Biochemist: How does the starting design, a 74-residue minibinder, sit on its target, endoribonuclease L-PSP from leotiomyceta?

Target: MLELFYLLLGSTGGWDPNTFEFNTEINAQIDQAFENVDRNLKDAGGKGWSQVFRVNSYHVPINNEALQAMVRNFKKWMPNHKPLWTCVGVTRLGEDDMRVEIEVVALDEPGVGDKN

Starting design: NKELLEELYRQLERMLDLYPNASIIIVALQDDDGDFTVYAYDRKTGKVYIYEVSEEGTKYLGEMTLEELKEFLR

Structural biologist: Every structure and outcome here is computed, with no binding measurements involved. The binder's first strand pairs with a target strand, through backbone hydrogen bonds from binder Ile24, Ile26 and Ala28 to target Gly89, Cys87 and Trp85. Its first helix covers target Leu84, Thr86 and Val88, while its Phe36 rests against target Val71, Phe74 and Trp85. Acidic binder residues form salt bridges with target Arg54, Lys75 and Lys82. Each trial mutates the parent, the best binder so far, and is compared with it.

Biochemist: Does p.Val27Tyr + p.Gln30Glu make this a better binder?

Structural biologist: No, a far worse one, by prediction. Binder Val27 lies against target Thr86; the tyrosine instead meets target Leu84 and Trp85 and hydrogen-bonds to the backbone of Pro83 and Trp85. Binder Glu30 keeps little of the glutamine's contact with target Lys82. Neighbouring contacts also shift, suggesting a disturbed fit.

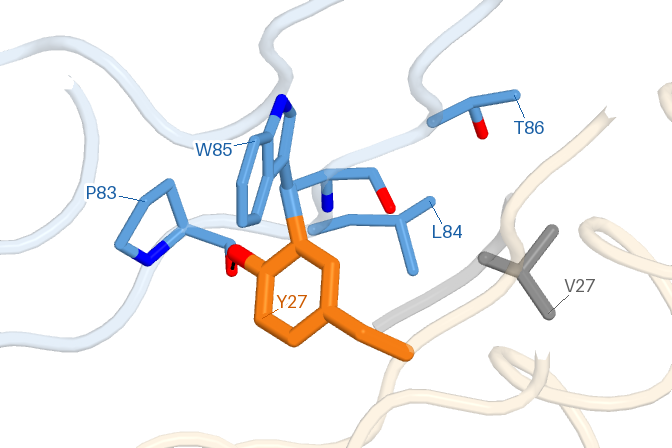
Binder p.Val27Tyr with target Pro83, Leu84, Trp85 and Thr86, showing the old side chain in gray, the new in orange and target residues in blue. These views use one predicted model apiece and draw its polar contacts as dashes; some don't hold up in repeat predictions, and the text doesn't count them.

Biochemist: Tell me what p.Met15Asp + p.Ile26Leu + p.Gln30Glu does to affinity.

Structural biologist: It sharply lowers predicted affinity, leaving no reliable placement. In the parent, Met15 touches target Val88, and Ile26 fits against target Ile62, Leu67 and Cys87. Added charge or altered branching may suit these nonpolar surfaces poorly, but the mutations' effects cannot be separated.

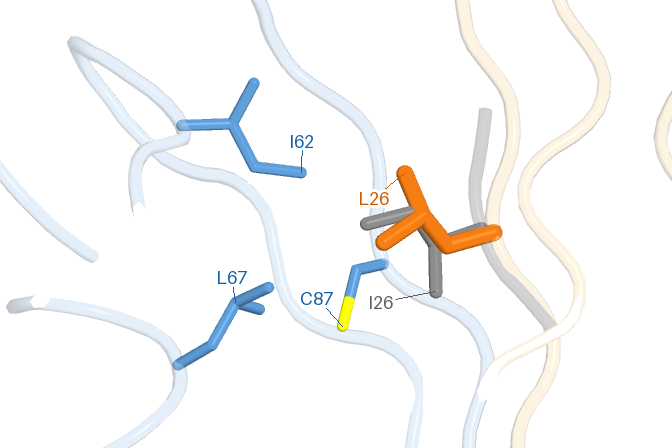
Binder p.Ile26Leu with target Ile62, Leu67 and Cys87.

Biochemist: Is binding worse or better with p.Asp32Ile + p.Phe36Glu + p.Glu55Arg?

Structural biologist: Far worse in the prediction, with no dependable pose. The mutations remove the acidic partners of target Lys82 and Lys75 and put a charge where binder Phe36 meets a hydrophobic patch. Any of these could be costly.

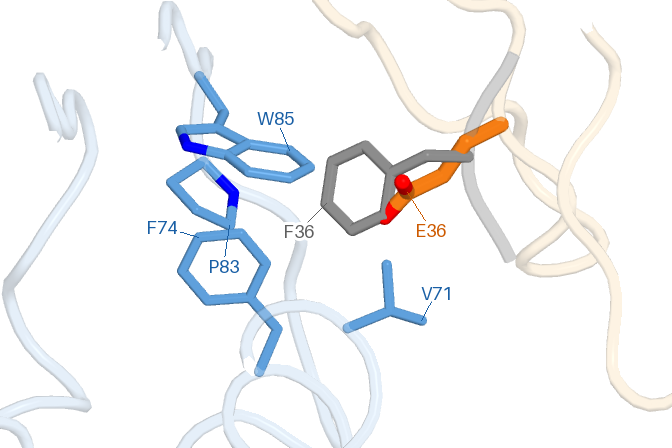
Binder p.Phe36Glu with target Val71, Phe74, Pro83 and Trp85.

Biochemist: Is it true that p.Gln30Asn + p.Gly34Asp would leave binding unaffected?

Structural biologist: No, predicted binding drops steeply, and the arrangement becomes uncertain. Binder Gln30 leans on target Lys82, while binder Gly34 only grazes target Val71 and Lys75. Asparagine has less reach, and aspartate may not fit where glycine does.

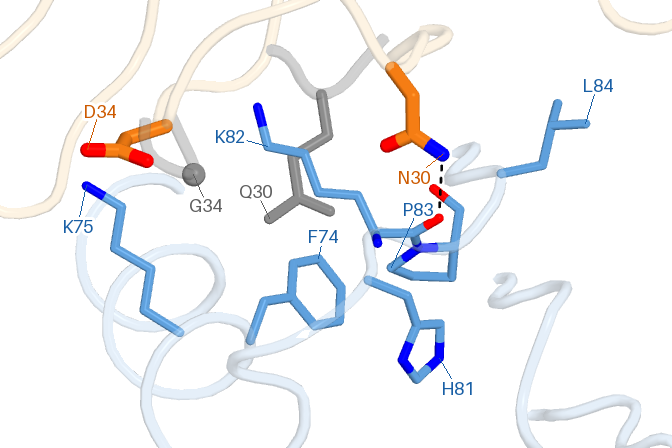
Binder p.Gln30Asn + p.Gly34Asp with target Phe74, Lys75 and His81 through Leu84.

Biochemist: Does p.Glu7Ser + p.Asp35Trp improve the binder?

Structural biologist: No, it is predicted to be much worse, and cannot be placed with confidence. The parent's Glu7 and Asp35 pair with target Arg54 and Lys75, and Glu7 also touches target Leu84. Losing both acids, or adding a bulky ring, may be responsible.

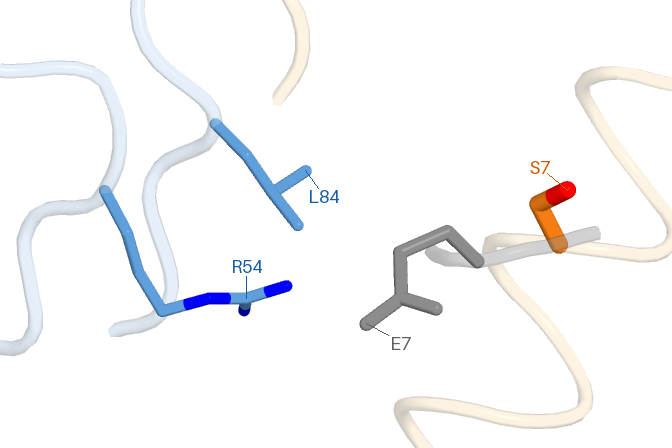
Binder p.Glu7Ser with target Arg54 and Leu84.

Biochemist: What does p.Val38Leu + p.Glu56Asn do to affinity?

Structural biologist: It raises predicted affinity, and both mutations enter the parent. Binder Val38 has no steady contact, whereas the longer leucine reaches target Leu67, plausibly extending the hydrophobic interface. Binder residue 56 skims target Gln68 either way. The gain comes despite losses elsewhere, including binder Glu7's salt bridge.

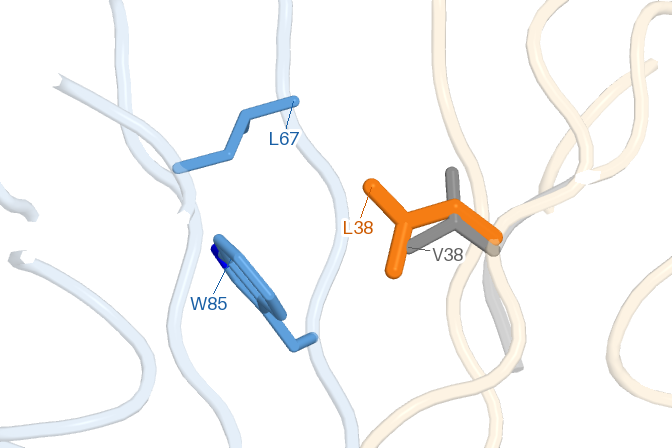
Binder p.Val38Leu with target Leu67 and Trp85.

Biochemist: Is binding worse or better with p.Gln11Ala + p.Ile24Lys?

Structural biologist: Far worse, as modelled. Alanine loses binder Gln11's hydrogen bond to target Thr86. Binder Lys24 keeps the backbone bond to target Gly89 and the contact with target Ile62, but brings a charge to that nonpolar neighbour. Either change could contribute.

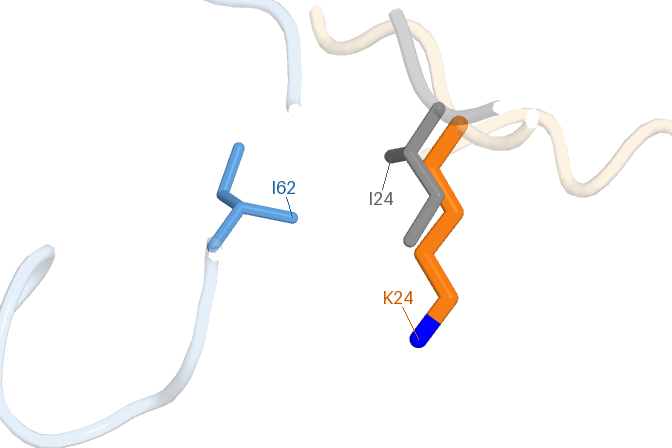
Binder p.Ile24Lys with target Ile62.

Biochemist: Would p.Ala28Phe + p.Phe36Leu leave binding unaffected?

Structural biologist: No, computed binding falls greatly, and no clear pose emerges. Binder Ala28 and Phe36 both touch target Trp85 in the parent. A ring at 28 may crowd the paired strands, while leucine at 36 offers less surface to the target's aromatic residues.

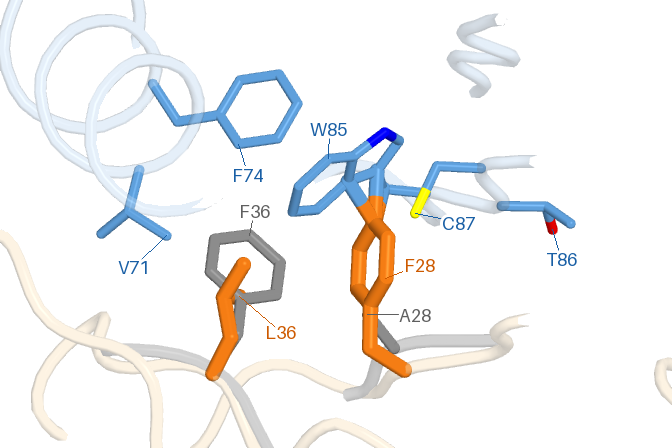
Binder p.Ala28Phe + p.Phe36Leu with target Val71, Phe74, Trp85, Thr86 and Cys87.

Biochemist: Does p.Asp35Asn + p.Gly57Glu make a better binder?

Structural biologist: Yes, by prediction, and this becomes the parent. Binder residue 35 trades its salt bridge with target Lys75 for a hydrogen bond, and binder residue 57 still only brushes target Gln68. Binder Glu7 regains its bridge to target Arg54, though the contacts do not clearly explain the improvement.

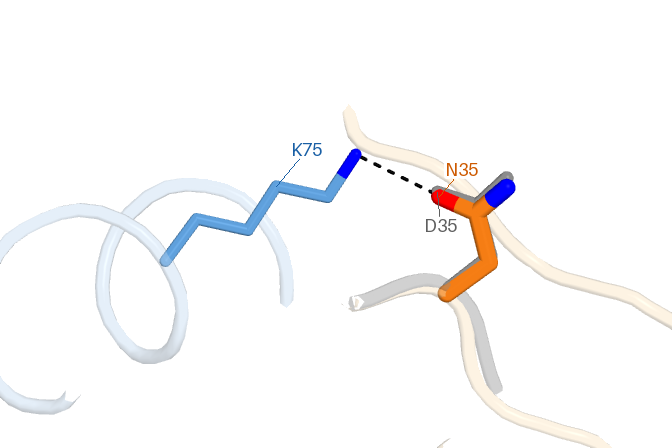
Binder p.Asp35Asn with target Lys75.

Biochemist: Tell me what p.Met15Lys + p.Asn21Asp + p.Phe36Trp does to affinity.

Structural biologist: It raises modelled affinity, so all three are carried forward. Binder Trp36 retains target Val71, Phe74 and Trp85 and adds Pro83, suggesting that the larger ring fills this patch better. Binder residue 15 moves from target Thr86 to Val88, while binder residue 21 stays without a steady partner. The binder's Leu4, Glu7 and Leu8 also settle against target Leu84. No one mutation can take the credit.

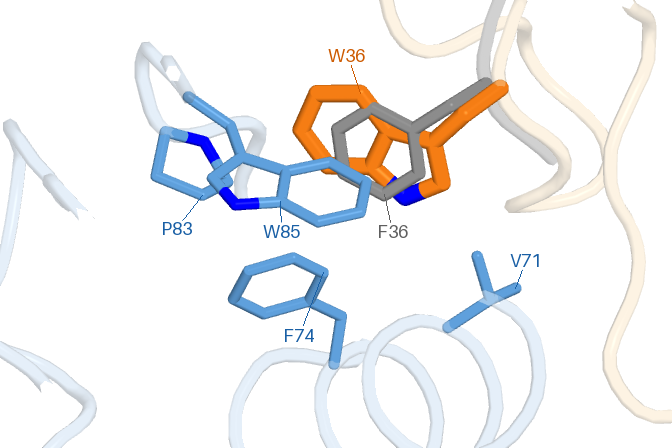
Binder p.Phe36Trp with target Val71, Phe74, Pro83 and Trp85.

Biochemist: Is binding worse or better with p.Leu18Arg + p.Glu57Asp + p.Phe72Leu?

Structural biologist: Neither; it is predicted to be about the same, and the parent stays. Binder residues 18 and 72 make no lasting target contact before or after, and either acid at 57 merely grazes target Gln68. That peripheral placement probably explains the tolerance.

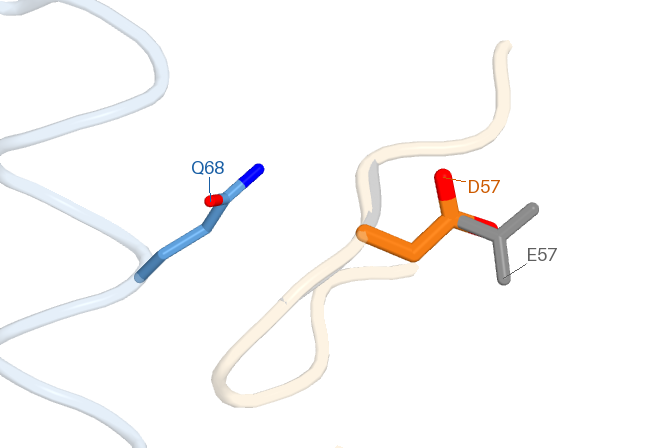
Binder p.Glu57Asp with target Gln68.

Biochemist: Is it true that p.Glu7Ala + p.Gln11Tyr + p.Ser54Asp would leave binding unaffected?

Structural biologist: No, a large drop is predicted. Binder Ala7 gives up the salt bridge to target Arg54 and the contact with target Leu84. Binder Tyr11 turns a glancing contact with target Thr86 into a hydrogen bond, apparently without compensating, and binder residue 54 remains marginal. Binder Leu4 and Val27 lose contacts too.

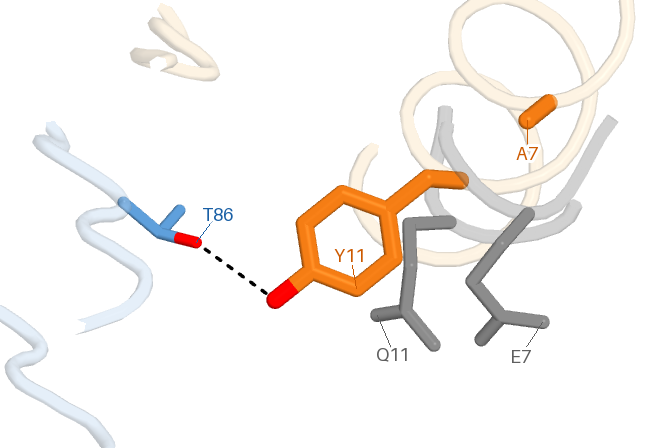
Binder p.Glu7Ala + p.Gln11Tyr with target Thr86, the old binder overlaid on the new pose.

Biochemist: Does p.Lys15Val + p.Asp32Trp + p.Trp36Leu make a better binder?

Structural biologist: No, a far worse one in the prediction, with no trustworthy placement. It shortens the side chain touching target Val88, removes the acid paired with target Lys82, and takes the binder's ring from the hydrophobic patch. That fits a need for an aromatic at 36 without proving it.

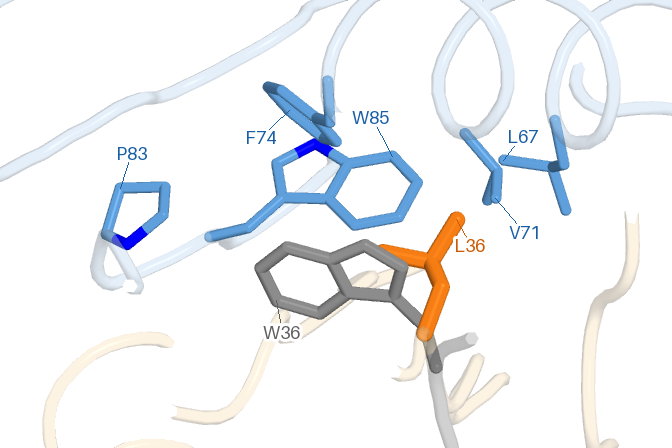
Binder p.Trp36Leu with target Leu67, Val71, Phe74, Pro83 and Trp85, the variant overlaid on the parent's pose.

Biochemist: What does p.Lys15Asn + p.Glu57Asp + p.Thr58Ile do to affinity?

Structural biologist: It greatly lowers expected affinity. Binder Asn15 still meets target Val88, and binder residue 57 stays peripheral. Binder Ile58 touches target Asn64 and Gln68 but lacks threonine's hydrogen bond to Gln68, although binder Asn56 gains a backbone one there. Binder Asn35 also loses its bond to target Lys75, so a poorer polar fit is plausible.

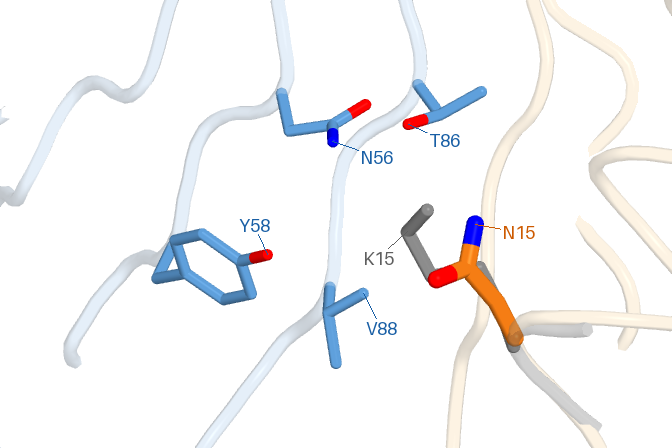
Binder p.Lys15Asn with target Asn56, Tyr58, Thr86 and Val88.

Biochemist: Is binding worse or better with p.Ile26Trp + p.Leu38Ile?

Structural biologist: Much worse, as computed, and the pose is unresolved. The parent's Ile26 nestles against target Ile62 and Cys87, where tryptophan may be too large. Isoleucine at binder position 38 branches nearer the backbone and may miss leucine's partner, target Leu67.

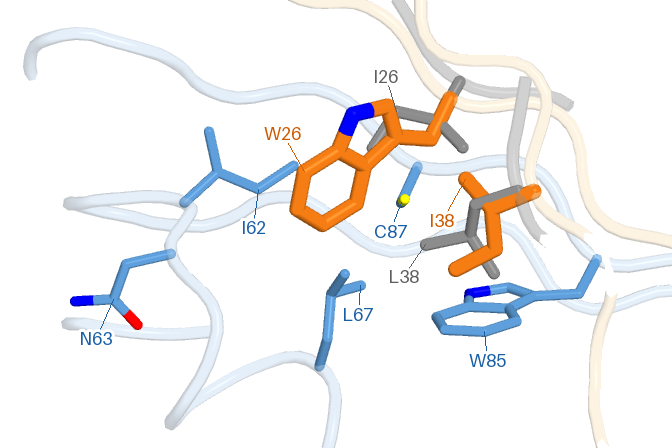
Binder p.Ile26Trp + p.Leu38Ile with target Ile62, Asn63, Leu67, Trp85 and Cys87.

Biochemist: Would p.Leu8Ile + p.Ser23His + p.Asp31Gly leave binding unaffected?

Structural biologist: No, predicted binding drops. Binder residue 8 loses target Leu84, as do binder Leu4 and Glu7, and the salt bridge to target Arg54 goes. Binder residues 23 and 31 make only faint contact before and after, so a loosened first helix may be the cause.

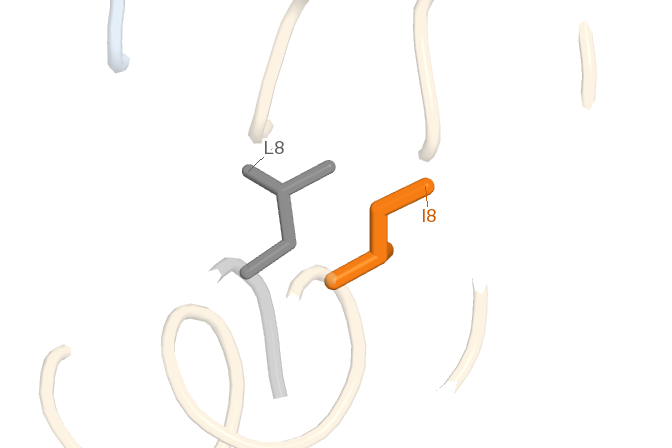
Binder p.Leu8Ile, the old binder overlaid on the new pose, with no target residue near enough to draw.

Biochemist: Does p.Ala22Arg + p.Leu38Ile improve the binder?

Structural biologist: No, it is modelled as far worse. Binder Ile38 loses target Leu67 and only skims target Trp85, echoing valine's lack of steady contact. Binder Arg22, like alanine, hardly meets target Val88, but binder Leu4 and Lys15 lose their contacts, so the arginine may matter too.

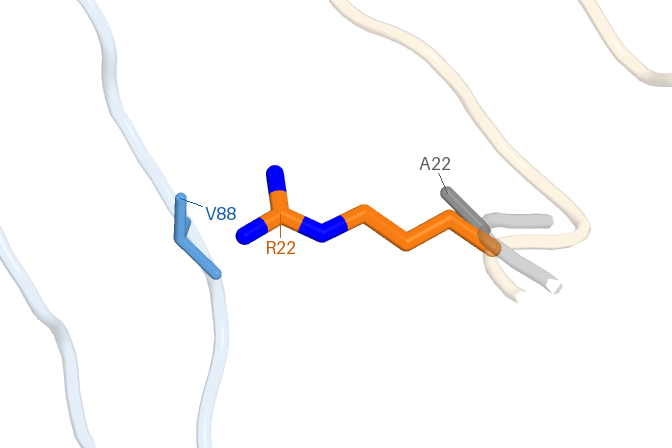
Binder p.Ala22Arg with target Val88, the old binder overlaid on the new pose.

Biochemist: Tell me what p.Gln30Ser + p.Asp31Pro does to affinity.

Structural biologist: It lowers predicted affinity sharply. Target Lys82 still touches binder residue 30 and gains binder Trp36, but loses its faint contact with binder residue 31 and its salt bridge with binder Asp32. Proline may redirect the end of the strand and displace that acid.

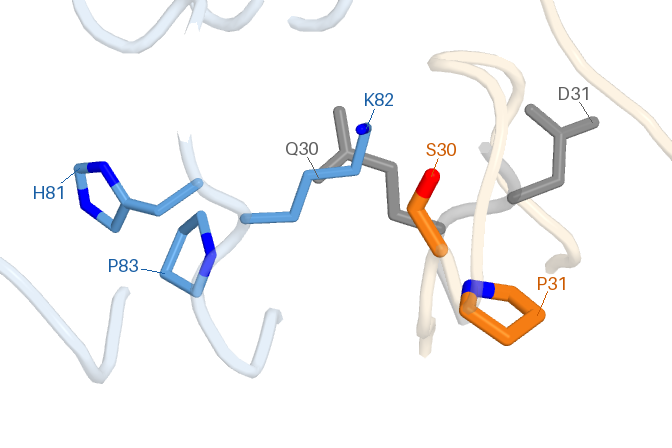
Binder p.Gln30Ser + p.Asp31Pro with target His81, Lys82 and Pro83.

Biochemist: Which design comes out best overall?

Structural biologist: The one carrying p.Met15Lys + p.Asn21Asp + p.Asp35Asn + p.Phe36Trp + p.Val38Leu + p.Glu56Asn + p.Gly57Glu. It is predicted to bind far better than the starting design, with a confidently modelled interface.

Final design: NKELLEELYRQLERKLDLYPDASIIIVALQDDDGNWTLYAYDRKTGKVYIYEVSENETKYLGEMTLEELKEFLR

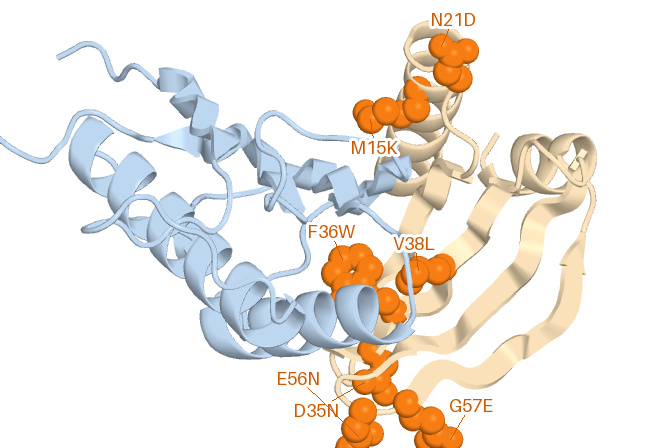
The whole final complex, with the target pale blue, the binder pale orange and side chains that differ from the start as orange spheres.

Biochemist: What does this target want from a binder?

Structural biologist: The predictions favor a strand paired with target Trp85, Cys87 and Gly89, carrying isoleucines at binder positions 24 and 26, valine at 27 and a small alanine at 28. Beside it, they favor a large aromatic at binder position 36, tryptophan in the best design, and a leucine at 38 that reaches target Leu67. The binder's Leu4, Glu7 and Leu8 cover target Leu84, and its Lys15 and Tyr19 cover target Val88.

Around that core, the favored design offers polar partners: binder Glu7, Asp32 and Glu55 for target Arg54, Lys82 and Lys75 respectively, binder Gln30 alongside that Lys82, and binder Thr58 for target Gln68. Binder position 35 can be a neutral amide, and 18, 57 and 72 appear tolerant.

Because the mutations come in groups, rules for single positions remain inferences. Still, the predictions argue against charges at binder positions 24 and 36, bulky rings at 26 through 28, leucine at 36, isoleucine at 38, proline at 31, and removing the acids at 7, 32 and 55.